# Reading a nanobody interface with a bacterial YdhG-like protein

Target, a bacterial YdhG-like domain-containing protein: MAKPAEIKTKENDASVLDFLNGVAEEQKRKDSFVILEMMKKATGLEPKMWGASVIGFGNIRYKSPASGREVDWLKIGFSPRKANLSLFPLHLQAQAEMLEKLGKHKTGVGCLYINKLEDINLKVLEEIITTAAKNN

Starting nanobody: DVQLVESGGGLVQAGGSLRLSCAASGFPSGDSDMYWGRQAPGKGREWVSGIVDDDGRTAYAKSVKGRFTISRDNAKNTLYLQMNNLKPEDTALYYCARQEGDSPLLDYWGQGTQVTVSS

Co-folded model of the target and the binder:
């Protein structure tokens, strides 16, 4: 029997640099720093950790479509996972043409998954990130 | 159903150590990011330390880094928090939590275990 959970992953003061330097695979670590700088440029904001594994920019009120609950959330962010680099949130329909030009990727609900940046067009990725940061 | 049961709290003098445990059931602990949080009397909840589900990377709040160590035993479905060099400001109800995904979805947490650090 579990208690009702508090709704949200929250930003915290854990070190983003320590977290990224902990990414064991060199290529993923380097790619993560590239994405970090793209999002920093696109938002004009400093990154914060959200939960254990998410790097987020901004702090906005988000209303869950499923529950109607309002929580703090990031404007744009990413998570370097073992299998991929996950970028979110994205408006996938609005980004469809750019995604076709991006190169090798996968998508989920509001998420873009990339294995490594050498598989994709960095200029297109920067445009996707800039558009998401502007419109989110 | 998901259950998280914390234990290992108690009364300890400043400078002392405690090890907290969180027994998880209803989900494999390696399938979710997990974290420890705490709530001091009259204060809001504070994130303390987390561990990533897939590669075991860890993160720590600034106030505990270097003193606390998070770890996980997936065979026992148990999360741990080793707390060293405890300070009176570490006094709080400590709870473990399952972080649900990459979105601002519901986290699950347990009842908590009380840690009281006397000066």
């Amino acid at each position: 029997m579990a208690k009702p959970a508090e709704i949200k992953t929250k930003e915290n003061d854990a070190s983003v640099l320590d977290f990224l330097n902990g990414v064991a695979e060199e290529q993923k670590r380097k790619d993560s720093f590239v994405i970090l700088e793209m999002m920093k440029k696109a938002t004009g904001l400093e990154p914060k950790m959200w939960g254990a594994s998410v790097i987020g920019f901004g702090n906005i009120r988000y209303k869950s479509p499923a529950s109607g609950r309002e929580v703090d959330w990031l404007k744009i962010g990413f998570s370097p996972r073992k299998a991929n680099l996950s970028l979110f949130p994205l408006h996938l329909q609005a980004q469809a043409e750019m995604l076709e030009k991006l190169g090798k990727h996968k998508t989920g609900v509001g998420c873009l998954y990339i294995n490594k940046l050498e598989d994709i067009n960095l200029k297109v990725l920067e445009e996707i990130i800039t558009t998401a940061a502007k419109n989110n | 159903d998901v259950q998280l049961v914390e234990s290992g709290g108690g009364l300890v003098q400043a400078g002392g150590s405690l090890r907290l445990s969180c027994a998880a059931s209803g989900f494999p602990s390696g399938d979710s990011d997990m974290y420890w949080g705490r709530q001091a009397p009259g204060k809001g909840r504070e994130w303390v330390s987390g561990i990533v589900d897939d590669d075991g990377r860890t993160a720590y709040a600034k106030s505990v880094k270097g003193r606390f160590t998070i770890s996980r035993d997936n065979a026992k479905n148990t999360l741990y928090l080793q707390m060293n060099n405890l300070k009176p400001e570490d006094t709080a109800l400590y709870y473990c939590a399952r972080q649900e995904g990459d979105s601002p979805l519901l986290d699950y947490w347990g009842q908590g275990t009380q840690v009281t650090v006397s000066s």

Numbering runs sequentially along each chain and follows no antibody scheme. At the starting site, the binder's CDR2 loop lies against target Phe19, Ala52, Arg81 and Lys82, while CDR3 reaches target Tyr62, Trp73 and Phe88. Binder Asp33 in CDR1 pairs with target Arg81, and framework Trp47 rests on target Asn12, Ala14 and Gly51.

All structures and binding outcomes here are computed and would need testing in the laboratory. Each candidate makes substitutions in the reference, the best binder so far, and is compared with it.

## p.Asp54Arg + p.Arg57Val

In CDR2, Asp54 forms a salt bridge with target Arg81, while Arg57 lies along target Phe19, Gly22 and Val23 and hydrogen-bonds to the target's Pro80 backbone. Is this pair positive, negative or null for affinity?

Strongly negative, by prediction. No reliable binding pose emerges. Placing a positive charge beside target Arg81 may cause repulsion, and valine cannot make arginine's side-chain hydrogen bond.

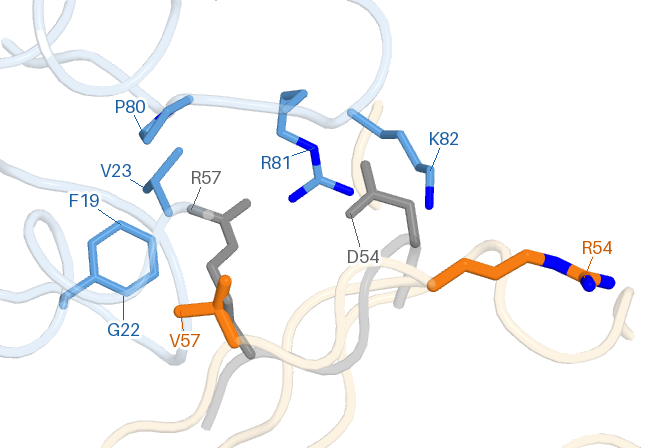
Binder p.Asp54Arg + p.Arg57Val near target Phe19, Pro80 and Arg81, with old side chains gray, new ones orange and target residues blue. Throughout, dashed lines are the polar contacts of just the one model drawn; the description keeps to bonds found in a majority of the models.

## p.Gly50Phe + p.Asp102Glu

CDR2 Gly50 grazes target Ala52, and CDR3 Asp102 rests against target Phe88. Is this candidate affinity-enhancing, affinity-reducing or neutral?

It is predicted to be sharply affinity-reducing. Its placement is uncertain, but a phenyl ring may not fit where glycine sat. The longer acid could also contribute.

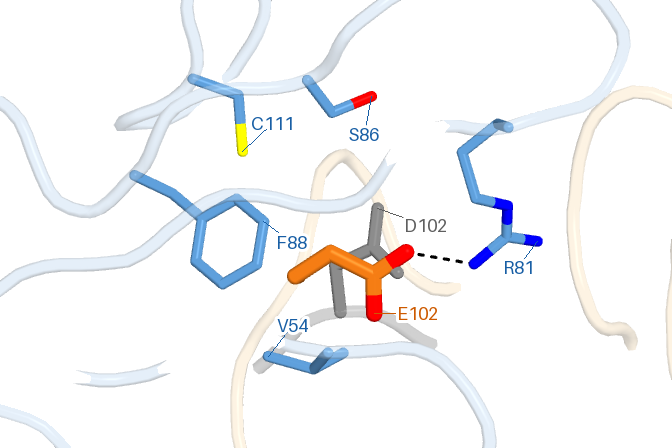
Binder p.Asp102Glu near target Val54, Arg81 and Phe88.

## p.Ile51Ser + p.Gln99Ser

CDR2 Ile51 only brushes target Ala52, whose backbone hydrogen-bonds with CDR3 Gln99. Should you expect a boost in binding?

No, expect a steep decline, with no dependable pose. Serine may be too short to keep that bond, and removing isoleucine may loosen the nanobody's own packing.

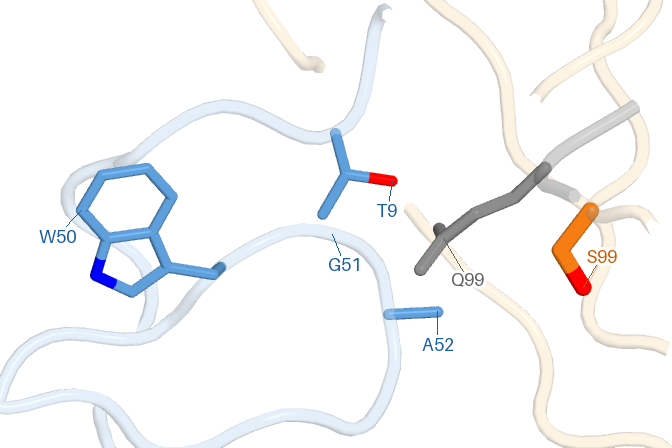
Binder p.Gln99Ser near target Thr9, Gly51 and Ala52.

## p.Asp53Ser + p.Leu106Glu

CDR2 Asp53 forms a salt bridge with target Arg81, and CDR3 Leu106 lies against target Ala5, Glu6 and Ile7. Is this a better, worse or equivalent binder?

A better binder, as modelled, and it becomes the reference. Binder Ser53 hardly reaches target Arg81, but binder Glu106 gains a salt bridge with target Arg69. Binder Ser103 also adds a backbone hydrogen bond to target Lys10. The new charge pair plausibly outweighs the lost one, since binder Asp33 and Asp54 remain beside target Arg81.

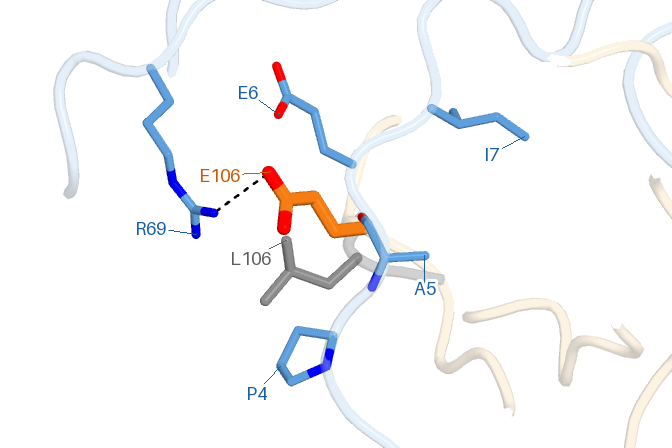
Binder p.Leu106Glu near target Ala5, Glu6, Ile7 and Arg69.

## p.Arg57Ile + p.Leu105Pro

Binder Arg57 spans the target's Phe19 helix and Pro80 backbone, while the backbone of CDR3 Leu105 bonds to target Lys10. Does this pair favour or disfavour binding?

It is predicted to disfavour binding heavily, leaving the complex poorly defined. Isoleucine lacks arginine's reach and polar tip, and proline constrains the backbone. Their effects cannot be separated here.

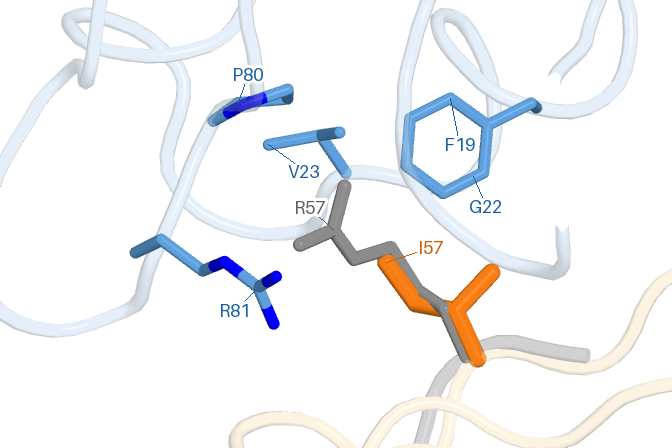
Binder p.Arg57Ile near target Phe19, Gly22, Val23 and Pro80.

## p.Val52Thr + p.Pro104Leu

CDR2 Val52 touches target Phe19 and Ser53, and CDR3 Pro104 sits against target Tyr62 and Trp73. Is the effect on affinity positive, negative or null?

Negative, the prediction says. Binder Thr52 keeps valine's partners, while Leu104 meets target Lys8 and Tyr62 but leaves Trp73. The backbone bonds from binder Ser103 and Leu105 to target Lys10 disappear, suggesting a less well seated CDR3.

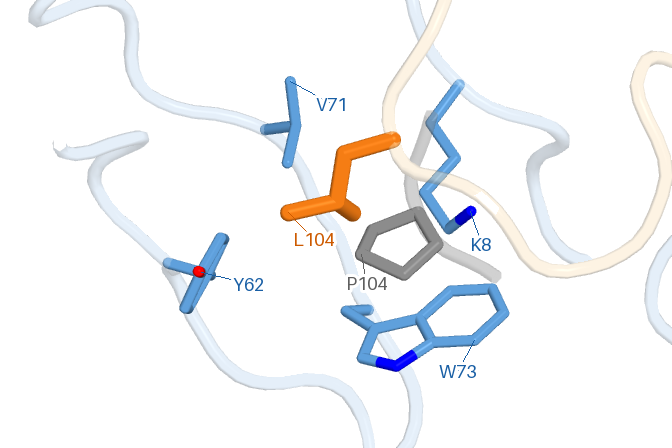
Binder p.Pro104Leu near target Lys8, Tyr62 and Trp73.

## p.Asp54Ala + p.Ser103Asn

Binder Asp54 lies against target Arg81 and bonds to the target's Lys82 backbone. In CDR3, the Ser103 backbone bonds to target Lys10. Does this candidate enhance affinity, reduce it or leave it unchanged?

It greatly reduces computed affinity and has no trustworthy pose. Alanine removes an acid suited to this basic patch, a plausible cause, though asparagine may share the blame.

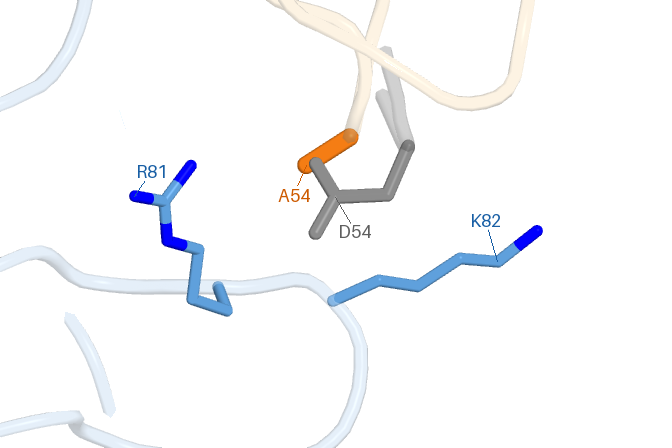
Binder p.Asp54Ala near target Arg81 and Lys82.

## p.Glu106Asp + p.Asp107Phe

CDR3 Glu106 and Asp107 form salt bridges with target Arg69 and Lys10, respectively. Should you expect tighter binding?

No, expect a large drop. Binder Asp106 merely skims target Thr9, and Phe107 bonds backbone to backbone with target Ala5. Both salt bridges vanish, and new backbone bonds apparently cannot compensate. Aspartate may be too short to reach target Arg69.

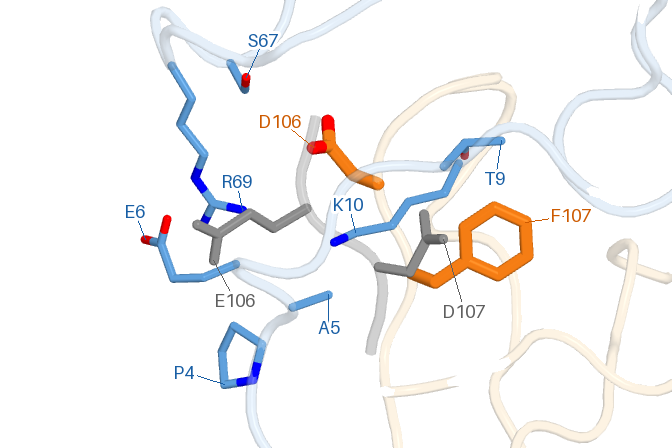
Binder p.Glu106Asp + p.Asp107Phe near target Ala5, Thr9, Lys10 and Arg69.

## p.Arg57Ile + p.Glu100Asp

Binder Arg57 contacts the target's Phe19 helix and Pro80 backbone, whereas CDR3 Glu100 has no lasting target partner. Is the result a better, worse or equivalent binder?

A far worse binder, by prediction, with no settled placement. Isoleucine at binder position 57 has now fared badly with different companions, which points toward the loss of arginine without proving it.

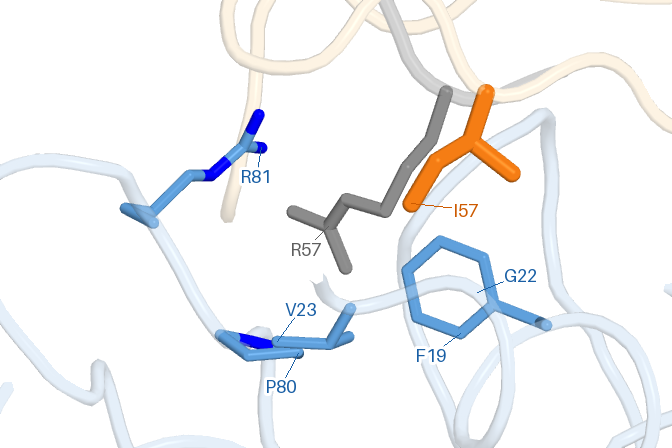
Binder p.Arg57Ile beside target Phe19, Val23 and Pro80.

## p.Tyr35His + p.Gly50Arg

CDR1 Tyr35 makes no consistent target contact, and binder Gly50 just reaches target Ala52. Do these substitutions favour or disfavour binding?

They strongly disfavour modelled binding, and no clear pose results. Like phenylalanine, arginine may crowd binder position 50, though losing tyrosine could also disturb the nanobody itself.

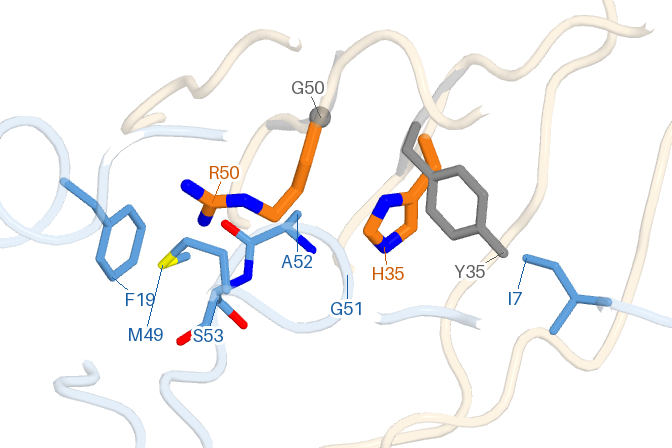
Binder p.Tyr35His + p.Gly50Arg, overlaid on the reference pose, near target Gly51, Ala52 and Ser53.

## p.Tyr35Trp + p.Asp54Ile

Binder Tyr35 lacks a regular target partner, while Asp54 engages target Arg81 and Lys82. Would you rate this pair positive, negative or null for affinity?

Very negative, as computed, without a credible pose. Isoleucine offers the basic patch neither a charge nor a side-chain hydrogen bond, and tryptophan's bulk may add strain.

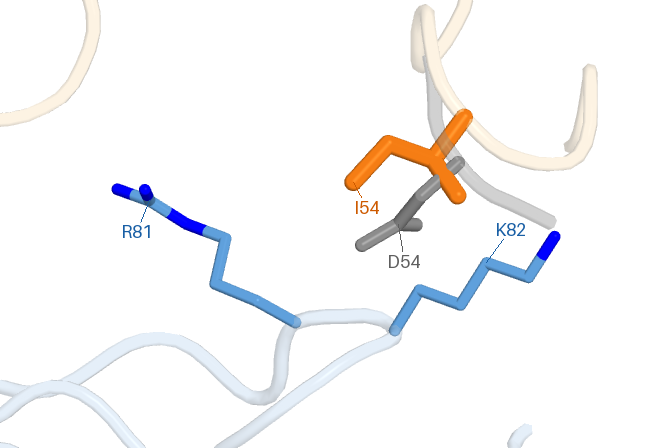
Binder p.Asp54Ile near target Arg81 and Lys82.

## p.Arg57Gly + p.Glu106Ser

Binder Arg57 covers target Phe19, Gly22 and Val23, and binder Glu106 pairs with target Arg69. Is this candidate affinity-enhancing, affinity-reducing or neutral?

Markedly affinity-reducing, by prediction. The nanobody cannot be placed with confidence, perhaps because CDR2 and CDR3 each lose an anchor.

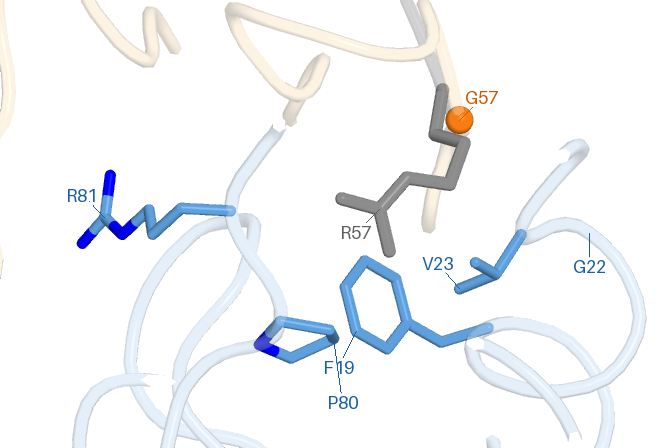
Binder p.Arg57Gly near target Phe19, Gly22 and Val23.

## p.Pro104Leu + p.Leu105Pro

Binder Pro104 rests on target Tyr62 and Trp73, and the binder's Leu105 backbone bonds to target Lys10. Should you expect this swap to boost binding?

Yes, a boost is predicted, and this candidate becomes the reference. The pose shifts and the positions trade roles: binder Pro105 meets the aromatic pair, while the Leu104 backbone bonds to target Lys10. Binder Arg57 gains hydrogen bonds to the backbone of target Phe19 and Gly22, and binder Asp102 bonds to target Ser79, although binder Val52 leaves target Phe19.

Each substitution appeared earlier in a losing pair. Together they may succeed because a proline still faces the target's aromatic rings.

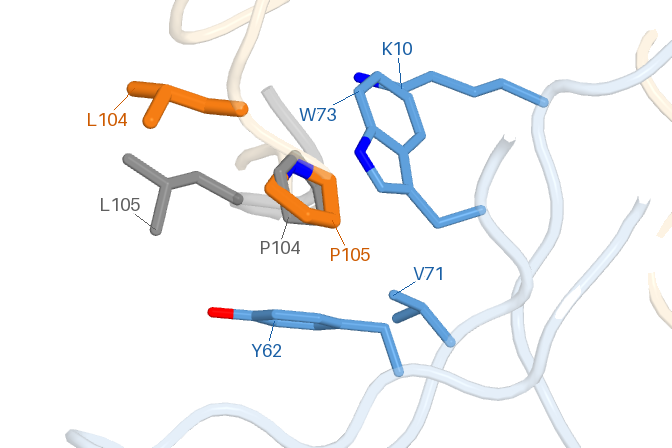
Binder p.Pro104Leu + p.Leu105Pro near target Lys10, Tyr62 and Trp73.

## p.Ser53Ile + p.Leu104Val

Binder Ser53 lightly touches target Arg81, and binder Leu104 bonds through its backbone to target Lys10. Is this binder better, worse or equivalent?

Much worse, as modelled. Binder Ile53 finds no stable partner, and Val104 leans on target Tyr62. Hydrogen bonds from binder Arg57 to target Gly22 and from binder Asp102 to target Ser79 are lost. Either beta-branched residue might reshape its loop enough to disturb these bonds.

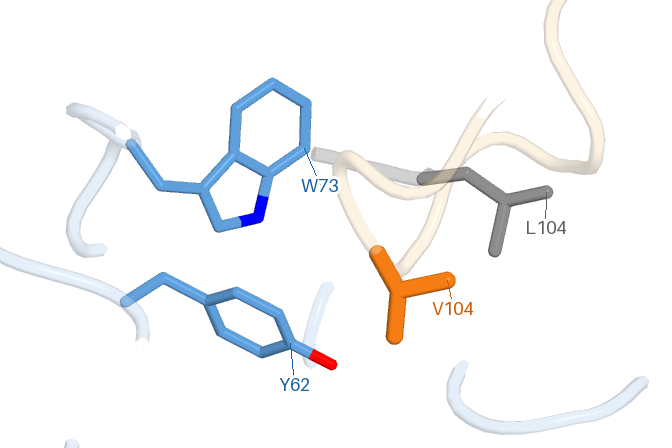
Binder p.Leu104Val near target Tyr62 and Trp73.

## p.Gln99Leu + p.Pro105Leu

Binder Gln99 now only grazes target Lys10, Ser53, Val54 and Arg81, while binder Pro105 sits on target Tyr62 and Trp73. Does this pair favour or disfavour binding?

It is expected to disfavour binding severely, and no convincing pose appears. Losing proline may relax the bend facing the aromatic rings, though replacing polar glutamine could matter too.

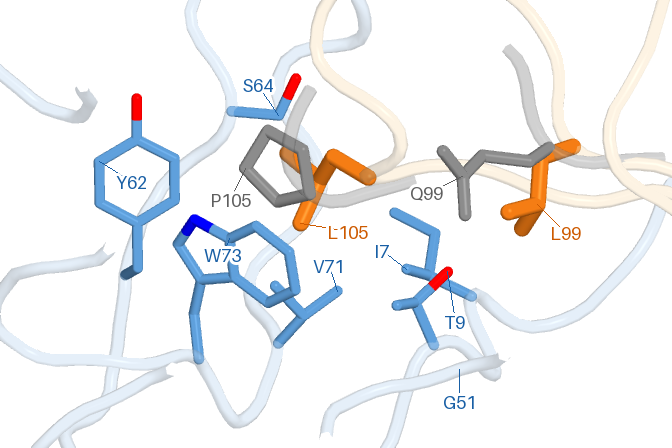
Binder p.Gln99Leu + p.Pro105Leu near target Gly51, Tyr62 and Trp73.

## The resulting design and what the target wants

The best design overall carries p.Asp53Ser + p.Pro104Leu + p.Leu105Pro + p.Leu106Glu. It is predicted to bind far better than the starting nanobody, with a confidently modelled interface.

Final nanobody: DVQLVESGGGLVQAGGSLRLSCAASGFPSGDSDMYWGRQAPGKGREWVSGIVSDDGRTAYAKSVKGRFTISRDNAKNTLYLQMNNLKPEDTALYYCARQEGDSLPEDYWGQGTQVTVSS

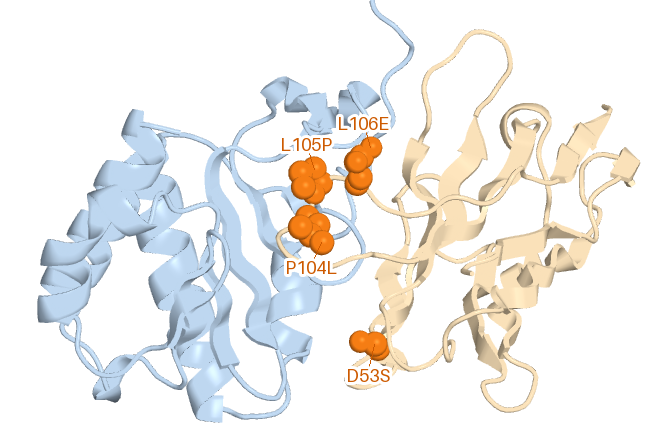
The whole final complex, with the target pale blue, the binder pale orange and side chains that differ from the start as orange spheres.

The predictions favour acids facing the target's basic residues: binder Asp33, Asp54 and Asp102 at target Arg81, binder Glu106 at target Arg69, and binder Asp107 at target Lys10. They also favour a long, hydrogen-bonding Arg57 on the binder beside the target's Phe19 helix, and a CDR3 proline against target Tyr62 and Trp73, best placed at 105 after Leu104. Binder Trp47 and Val52 supply nonpolar packing around target Ala52.

On the binder, the predictions argue against bulk at position 50, replacing Asp54, Arg57 or Gln99, shortening Glu106, and leaving both 104 and 105 without proline. Because every substitution comes paired with another, these preferences for individual positions remain inferences.